Designing a minibinder against a Deinococcus CopG family regulator

The chemical problem at this site was how to cover a greasy helical surface interrupted by charges. The target, a CopG family transcriptional regulator from Deinococcus, presented phenylalanines, leucines and a methionine alongside arginines and glutamates. A binder had to shield the hydrocarbon from water without stranding the polar groups. All structures here were computed, and the effects on binding are estimates that no experiment has checked.

Target sequence: MTKKAGRPKAAPKRVTVTLSQHHAEELQRLAVEADVSLSALCAHVLERYAIQDRQLMTNDIIAQRLEAITERHAQDFAARFGDVLLRTAHETVAMRRQLMALTAVEQGKEAADQLKEATWQAAVKTLRPYTQRVRGEDESESASS

Starting binder, a 78-residue minibinder: SEEKRKQNKLFVNIFLALIKIYSGLVKLLEKSGHEKVAQYWADKFQKHIDDFTAILKEEAPKEIFDDFKKRLNKILNA

The two are predicted to dock like this:
């Protein structure tokens, strides 16, 4: 156990819970699939719940959240990609704003406004095929007629 | 796992589209004579590529990773 300097209550505290046989078996299955102990899985979920959202305190909602944990391996993967994508998109916008500001200083506001529109249209054209895939999959979107 | 493959391919496609846009903006900064500004963004650009590449290498099937590397090189060398 890694000791935290200046934190006298940093040591883990043991908690005992009673679960229905159904939920205990589901948690054990998820723990096996995730290659972790049952206690490690439970600790992880409870720590995330304690940080995230107290509105999910009903027993039915908690049970549904726990059953979804296996799908979170895939969703954690998607969230990591999503984070990089969002950061890249954010910096693309920031870079475009800087380019527009430099263009306005050097060539005037009208030139900067034209560049703003041109770069926007190029980005929309570049991204359109893939944003449609994200929102509706090819098969889903083809059903729009 | 078919759904995961479709999702991986979609994220690759979106990222490569963003990289194409980003690269185009860096080139515009260079052509405008703002080489230090362009270099600042190019360094951040490389970090984003490295981060995405690392995640994809760990998590995606080899064929998706190999396709990504080929398409990325094509964009960067254009």
């Amino acid at each position: 156990m890694t000791k935290k300097a200046g934190r006298p209550k940093a040591a883990p505290k043991r908690v005992t819970v009673t679960l229905s046989q159904h939920h205990a078996e589901e948690l054990q299955r998820l723990a096996v699939e995730a290659d972790v102990s049952l206690s490690a899985l439970c600790a992880h979920v409870l720590e995330r719940y304690a940080i995230q959202d107290r509105q999910l305190m009903t027993n039915d909602i908690i049970a549904q959240r726990l059953e979804a944990i296996t799908e979170r391996h895939a969703q954690d993967f998607a969230a990591r990609f999503g984070d990089v994508l969002l950061r890249t998109a954010h910096e693309t916008v920031a870079m475009r704003r800087q380019l527009m500001a430099l263009t306005a200083v050097e060539q005037g506001k009208e030139a900067a406004d034209q560049l703003k529109e041109a770069t926007w249209q190029a980005a929309v054209k570049t991204l359109r095929p893939y944003t449609q895939r994200v929102r509706g999959e090819d098969e889903s979107e083809s059903a729009s007629s | 796992s078919e759904e995961k493959r479709k999702q991986n391919k979609l994220f690759v496609n979106i990222f490569l589209a963003l990289i194409k846009i980003y690269s185009g903006l860096v080139k515009l900064l260079e052509k405008s004579g703002h080489e230090k500004v362009a270099q600042y963004w190019a360094d951040k650009f490389q970090k984003h590529i490295d981060d995405f590449t690392a995640i994809l290498k760990e998590e995606a099937p080899k064929e998706i990773f190999d396709d990504f590397k080929k398409r990325l090189n094509k964009i960067l060398n254009a």

The binder began with its first helix against mostly nonpolar target residues, including Phe81, Leu85, Met95 and Leu99. Its second helix ran past the target's Arg80, Arg87, Glu91 and Gln98. Each mutant was made by swapping binder residues in the best design so far, and was then compared with that design.

Mutant 1. When Phe15 to Ile and His34 to Met were introduced, the predicted verdict was impaired binding. In the first helix, Phe15 had rested on target Leu85, which the smaller isoleucine only grazed. In the following loop, Met34 kept the histidine's contact with target Leu102 but could not replace its hydrogen bond to Glu106. Either loss could have been responsible, and the starting design stayed.

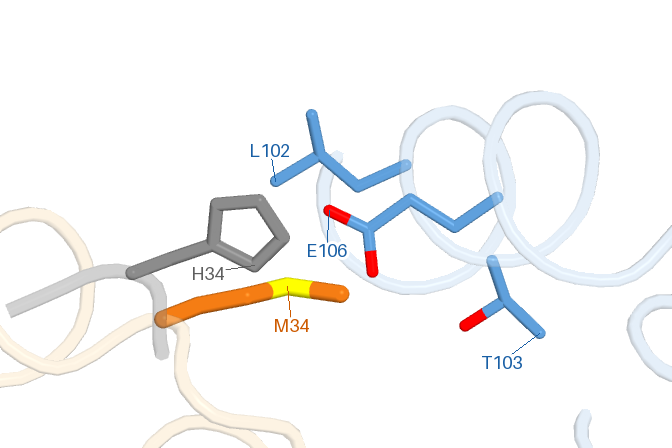
His34 to Met near target Leu102, Thr103 and Glu106, with the old side chain gray, the new one orange and target residues blue. Each close-up shows one of several predicted models, with close polar atoms joined by dashes; a bond that most other predictions lack is treated as absent in the text.

Mutant 2. The binder carrying Asn8 to Leu and Ser32 to Ala was predicted to outperform the starting design. Asn8, early in the first helix, had touched target Phe77, whereas leucine reached Phe81 as well. Residue 32 made only glancing contact in either form. Hydrocarbon suits aromatic neighbors better than an amide does, so leucine was the likelier contributor, though it was not tested alone. Both swaps were carried forward.

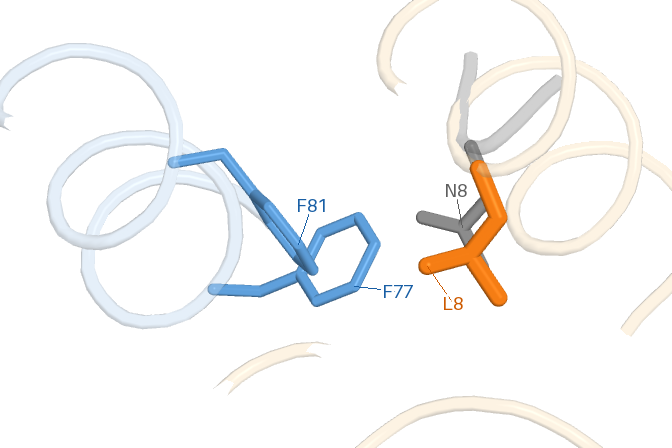
Asn8 to Leu beside target Phe77 and Phe81.

Mutant 3. In silico, Phe15 to Tyr with Trp41 to Gln lowered affinity. Tyr15 kept target Leu85, added Val84 and hydrogen-bonded to Thr88, but the binder's nearby Ile14 and Leu18 lost contacts. In the second helix, Gln41 preserved the tryptophan's hydrogen bond to target Gln98 and its contact with Met95, while losing Glu91 and Ala94. The new bond apparently did not pay for the lost packing, and both swaps were dropped.

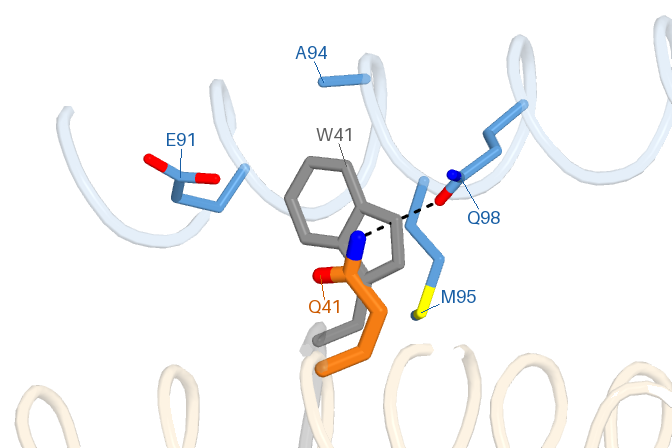
Trp41 to Gln with target Glu91, Ala94, Met95 and Gln98.

Mutant 4. Bearing His34 to Tyr and His48 to Asp, the binder had about the same predicted strength. Tyr34 exchanged the hydrogen bond to target Glu106 for one to the backbone of Leu102. In the second helix, His48 had hydrogen-bonded to target Thr88 and Glu91. Aspartate instead formed a salt bridge with Arg87, but put its negative charge close to Glu91. Attraction and repulsion may have cancelled, and neither swap was kept.

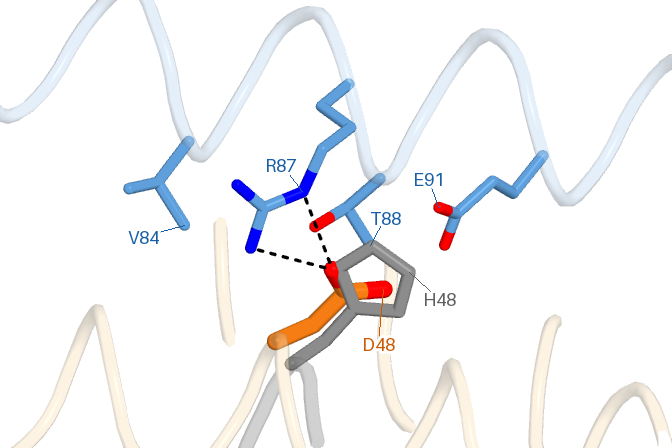
His48 to Asp among target Val84, Arg87, Thr88 and Glu91.

Mutant 5. With Leu8 to Ser, Ile21 to Val and Tyr22 to His, modeled recognition of the target was poorer. All three swaps shrank side chains on the first helix. Ser8 lost target Phe81 and only brushed Phe77, and Val21 lost Leu127. His22 retained only Met95, where tyrosine had also covered Thr88, Glu91 and Thr92. Thinner packing probably explained the decline, although the blame could not be divided. The mutant was discarded.

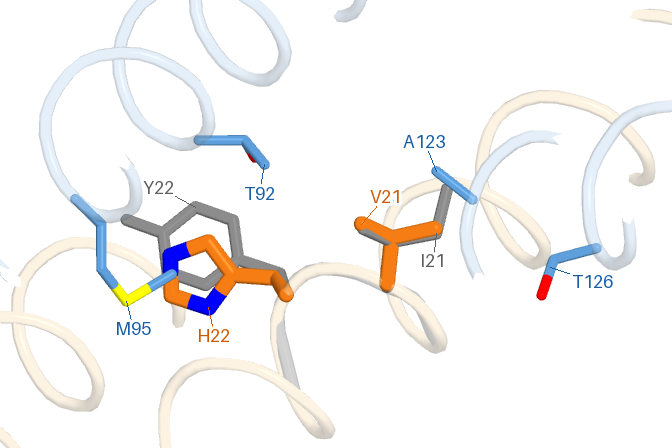
Ile21 to Val and Tyr22 to His near target Thr92, Met95, Ala123 and Thr126, with the old binder laid onto the new pose.

Mutant 6. Ile14 to Lys was expected to leave the binder about as able to bind as before. Isoleucine, in the first helix, had touched target Leu85 and Tyr130, and lysine kept only Leu85. Its hydrocarbon stem could plausibly stand in for part of the isoleucine while its charged tip stayed in water. Ile14 was retained.

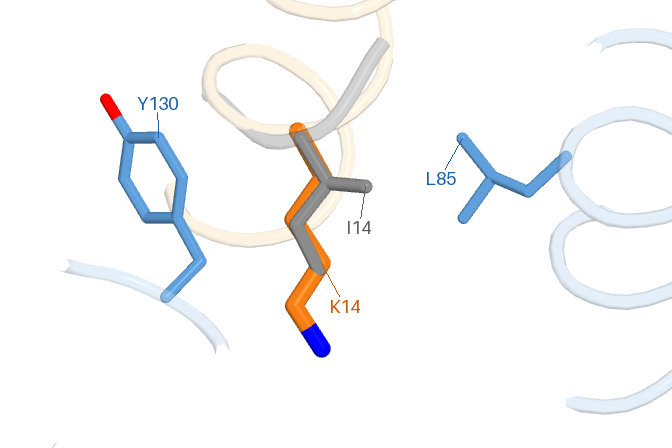
Ile14 to Lys with target Leu85 and Tyr130.

Mutant 7. For Leu29 to Met, the computed verdict was essentially no change. Late in the first helix, leucine had lain against target Met95 and Leu99, and the longer methionine reached Gln98 too. Both side chains seemed to satisfy this nonpolar patch, so the extra reach earned nothing evident and leucine stayed.

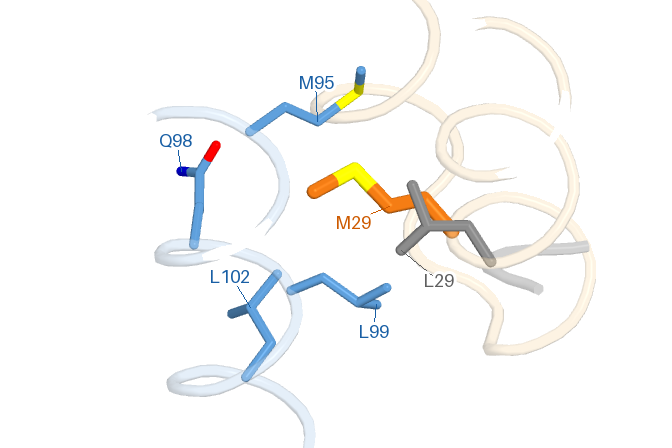
Leu29 to Met near target Met95, Gln98, Leu99 and Leu102.

Mutant 8. A mutant carrying Val37 to Tyr, Lys44 to Asn and Asp51 to Gln, all in the second helix, roughly matched the best design so far in predicted binding. Tyr37 added target Leu102 to the valine's contact with Gln98. Asn44 and Gln51 gave up salt bridges to target Glu91 and Arg87, respectively. Either those bridges were worth little, as is common near water, or the tyrosine compensated. None of the swaps was adopted.

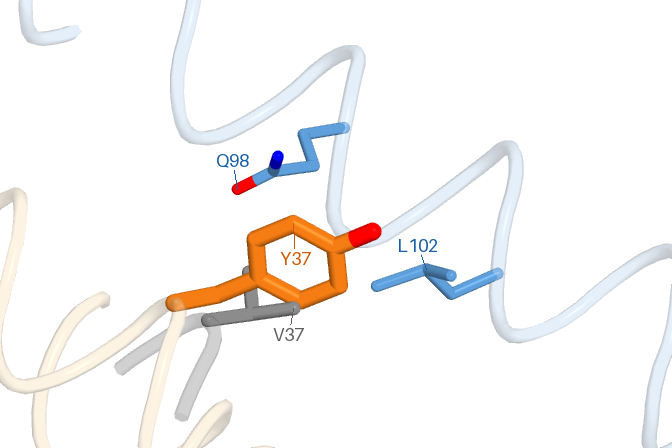
Val37 to Tyr beside target Gln98 and Leu102.

Mutant 9. In the model, His48 to Asn raised affinity. Asparagine kept the histidine's hydrogen bonds to target Thr88 and Glu91 and added one to Arg87, although binder Lys44 lost its salt bridge to Glu91. A neutral amide both donates and accepts hydrogen bonds, so it could serve oppositely charged neighbors without the repulsion that aspartate had met. This mutant became the best design so far.

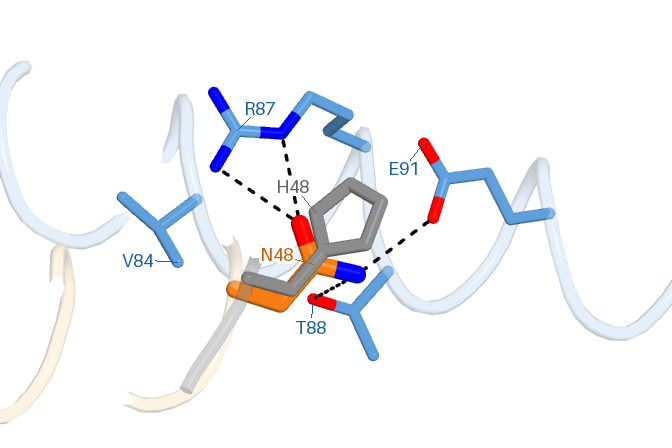
His48 to Asn among target Val84, Arg87, Thr88 and Glu91.

Mutant 10. Bearing Leu10 to Phe, the binder was predicted to hold the target about as tightly as before. Leucine, on the first helix, had hardly reached target Val134, and the larger ring settled against it. This peripheral contact apparently added too little to matter, and the swap was not kept.

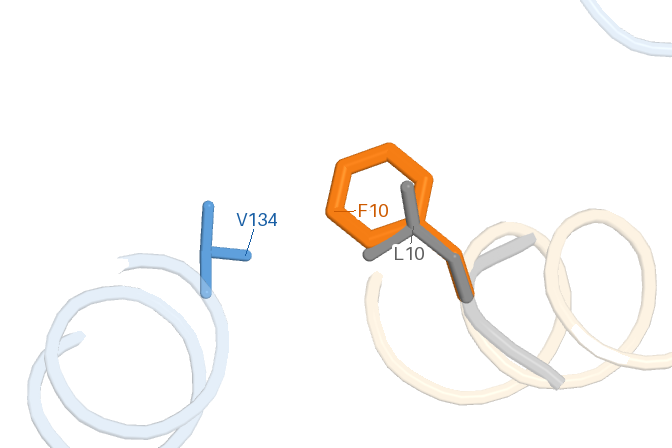
Leu10 to Phe beside target Val134.

Mutant 11. With Thr53 to Ser and Lys62 to Glu, computed recognition was about equal to that of the best design so far. These positions, in the second and third helices, had no persistent contact with the target before or after, which probably explained why even a charge reversal went unnoticed. Both swaps were set aside.

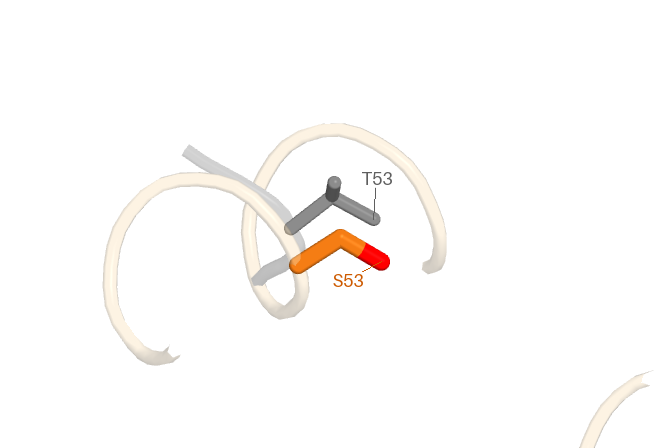
Thr53 to Ser, with no target residue close enough to be drawn.

Mutant 12. Together, Leu10 to Phe, Phe45 to Arg and Phe68 to Tyr were expected to make the binder better able to bind. This time Phe10 only skimmed target Val134, as leucine had. Positions 45 and 68, in the second and third helices, made no lasting target contact in either form, and binder Val37 lost touch with target Gln98. The contacts did not explain the gain. Since Phe10 alone had made little difference, an indirect effect involving the other swaps was plausible. All three were carried forward.

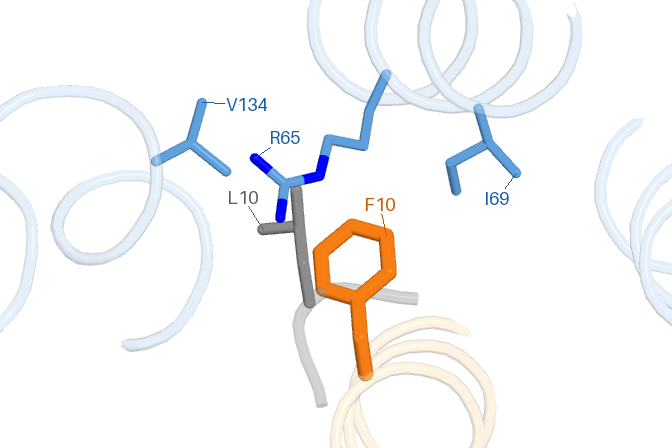
Leu10 to Phe with target Arg65, Ile69 and Val134.

Mutant 13. When Trp41 to Leu was introduced, the prediction was weaker binding. The tryptophan had spread across target Glu91, Ala94 and Met95 while hydrogen-bonding to Gln98, whereas leucine touched only Met95. Read alongside the glutamine mutant, which had kept that bond, this suggested that the broad ring mattered and that greasiness alone could not replace it. Trp41 stayed.

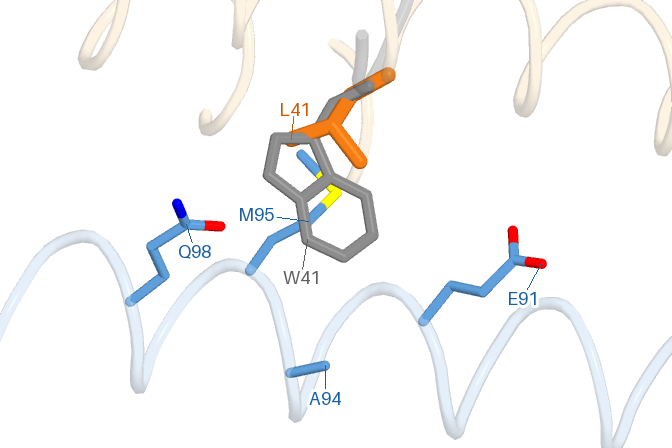
Trp41 to Leu with target Glu91, Ala94, Met95 and Gln98.

Mutant 14. The binder carrying Phe15 to Arg fell far below the best design so far in predicted binding. Phenylalanine had nestled against target Leu85 and Thr88. The mutant could not be placed reliably on the target, so its contacts were unknown. Burying a charge in this largely nonpolar spot would be costly, which offered a likely reason. The swap was rejected.

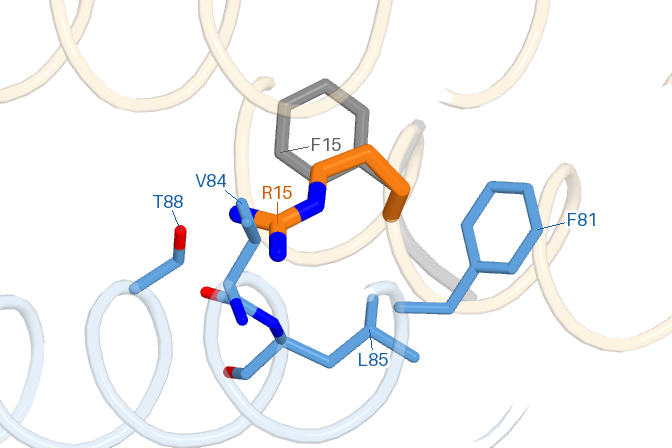
Phe15 to Arg near target Phe81, Val84, Leu85 and Thr88, with the mutant laid onto the earlier design's pose.

Mutant 15. In silico, Leu29 to Phe, Asp51 to Val and Ile55 to Met hardly altered affinity. Phe29 added target Gln98 and Leu102 to the leucine's contacts, and Met55, in the second helix, added Val84 to Arg80 and Phe81. Val51 lost the salt bridge to target Arg87, while binder Phe15, Val26 and Lys44 each shed contact. Gains and losses may have balanced, and nothing was carried forward.

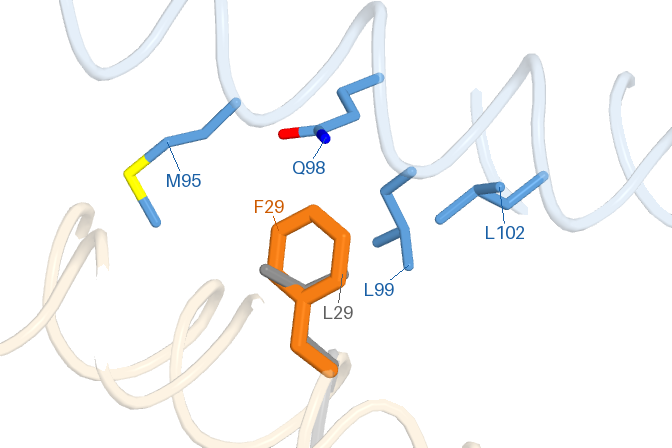
Leu29 to Phe near target Met95, Gln98, Leu99 and Leu102, with the old binder laid onto the new pose.

Mutant 16. Bearing Trp41 to Met and Asn48 to Ala, the binder was predicted to bind far less strongly. Of the tryptophan's target partners, methionine kept only Met95. Alanine had no polar group to continue the asparagine's hydrogen bonds to target Arg87, Thr88 and Glu91, and binder Tyr22 also lost its bond to Glu91. Damage at both positions probably contributed, and the swaps were discarded.

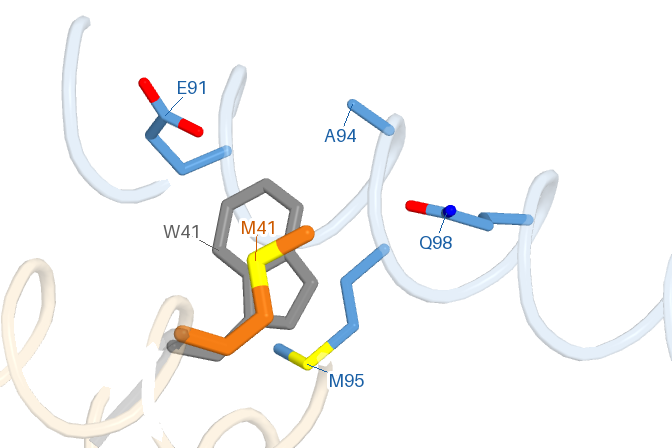
Trp41 to Met with target Glu91, Ala94, Met95 and Gln98.

The overall best was mutant 12, which combined Asn8 to Leu, Leu10 to Phe, Ser32 to Ala, Phe45 to Arg, His48 to Asn and Phe68 to Tyr. It was predicted to bind far better than the starting design, and its interface was modeled with confidence.

Final binder: SEEKRKQLKFFVNIFLALIKIYSGLVKLLEKAGHEKVAQYWADKRQKNIDDFTAILKEEAPKEIFDDYKKRLNKILNA

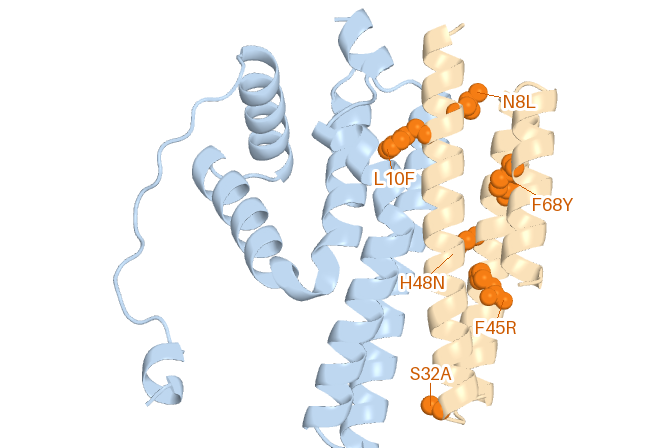
The whole final complex, with the target pale blue, the binder pale orange and side chains that differ from the start shown as orange spheres.

For this target, the predictions favored a well-filled nonpolar face joined to a few well-matched polar groups. Single swaps gave the clearest support to three binder positions: phenylalanine at 15 against target Leu85 and Thr88, tryptophan at 41 across target Glu91, Ala94, Met95 and Gln98, and a small neutral amide at 48 among target Arg87, Thr88 and Glu91. Combined swaps also pointed toward leucine at 8 beside the target's phenylalanines, and toward full-sized Ile21 and Tyr22. Binder Phe11, Leu18, Leu25 and Phe52 lined the interface too, but were never varied.

Binder positions 10, 14 and 29 tolerated the alternatives tried, and the salt bridges from 44 and 51 appeared negotiable. What the predictions argued against was a buried charge at 15, a smaller side chain at 41, and, on the less direct evidence of combined swaps, trimming the first helix's contact face or stripping the hydrogen-bonding group from 48.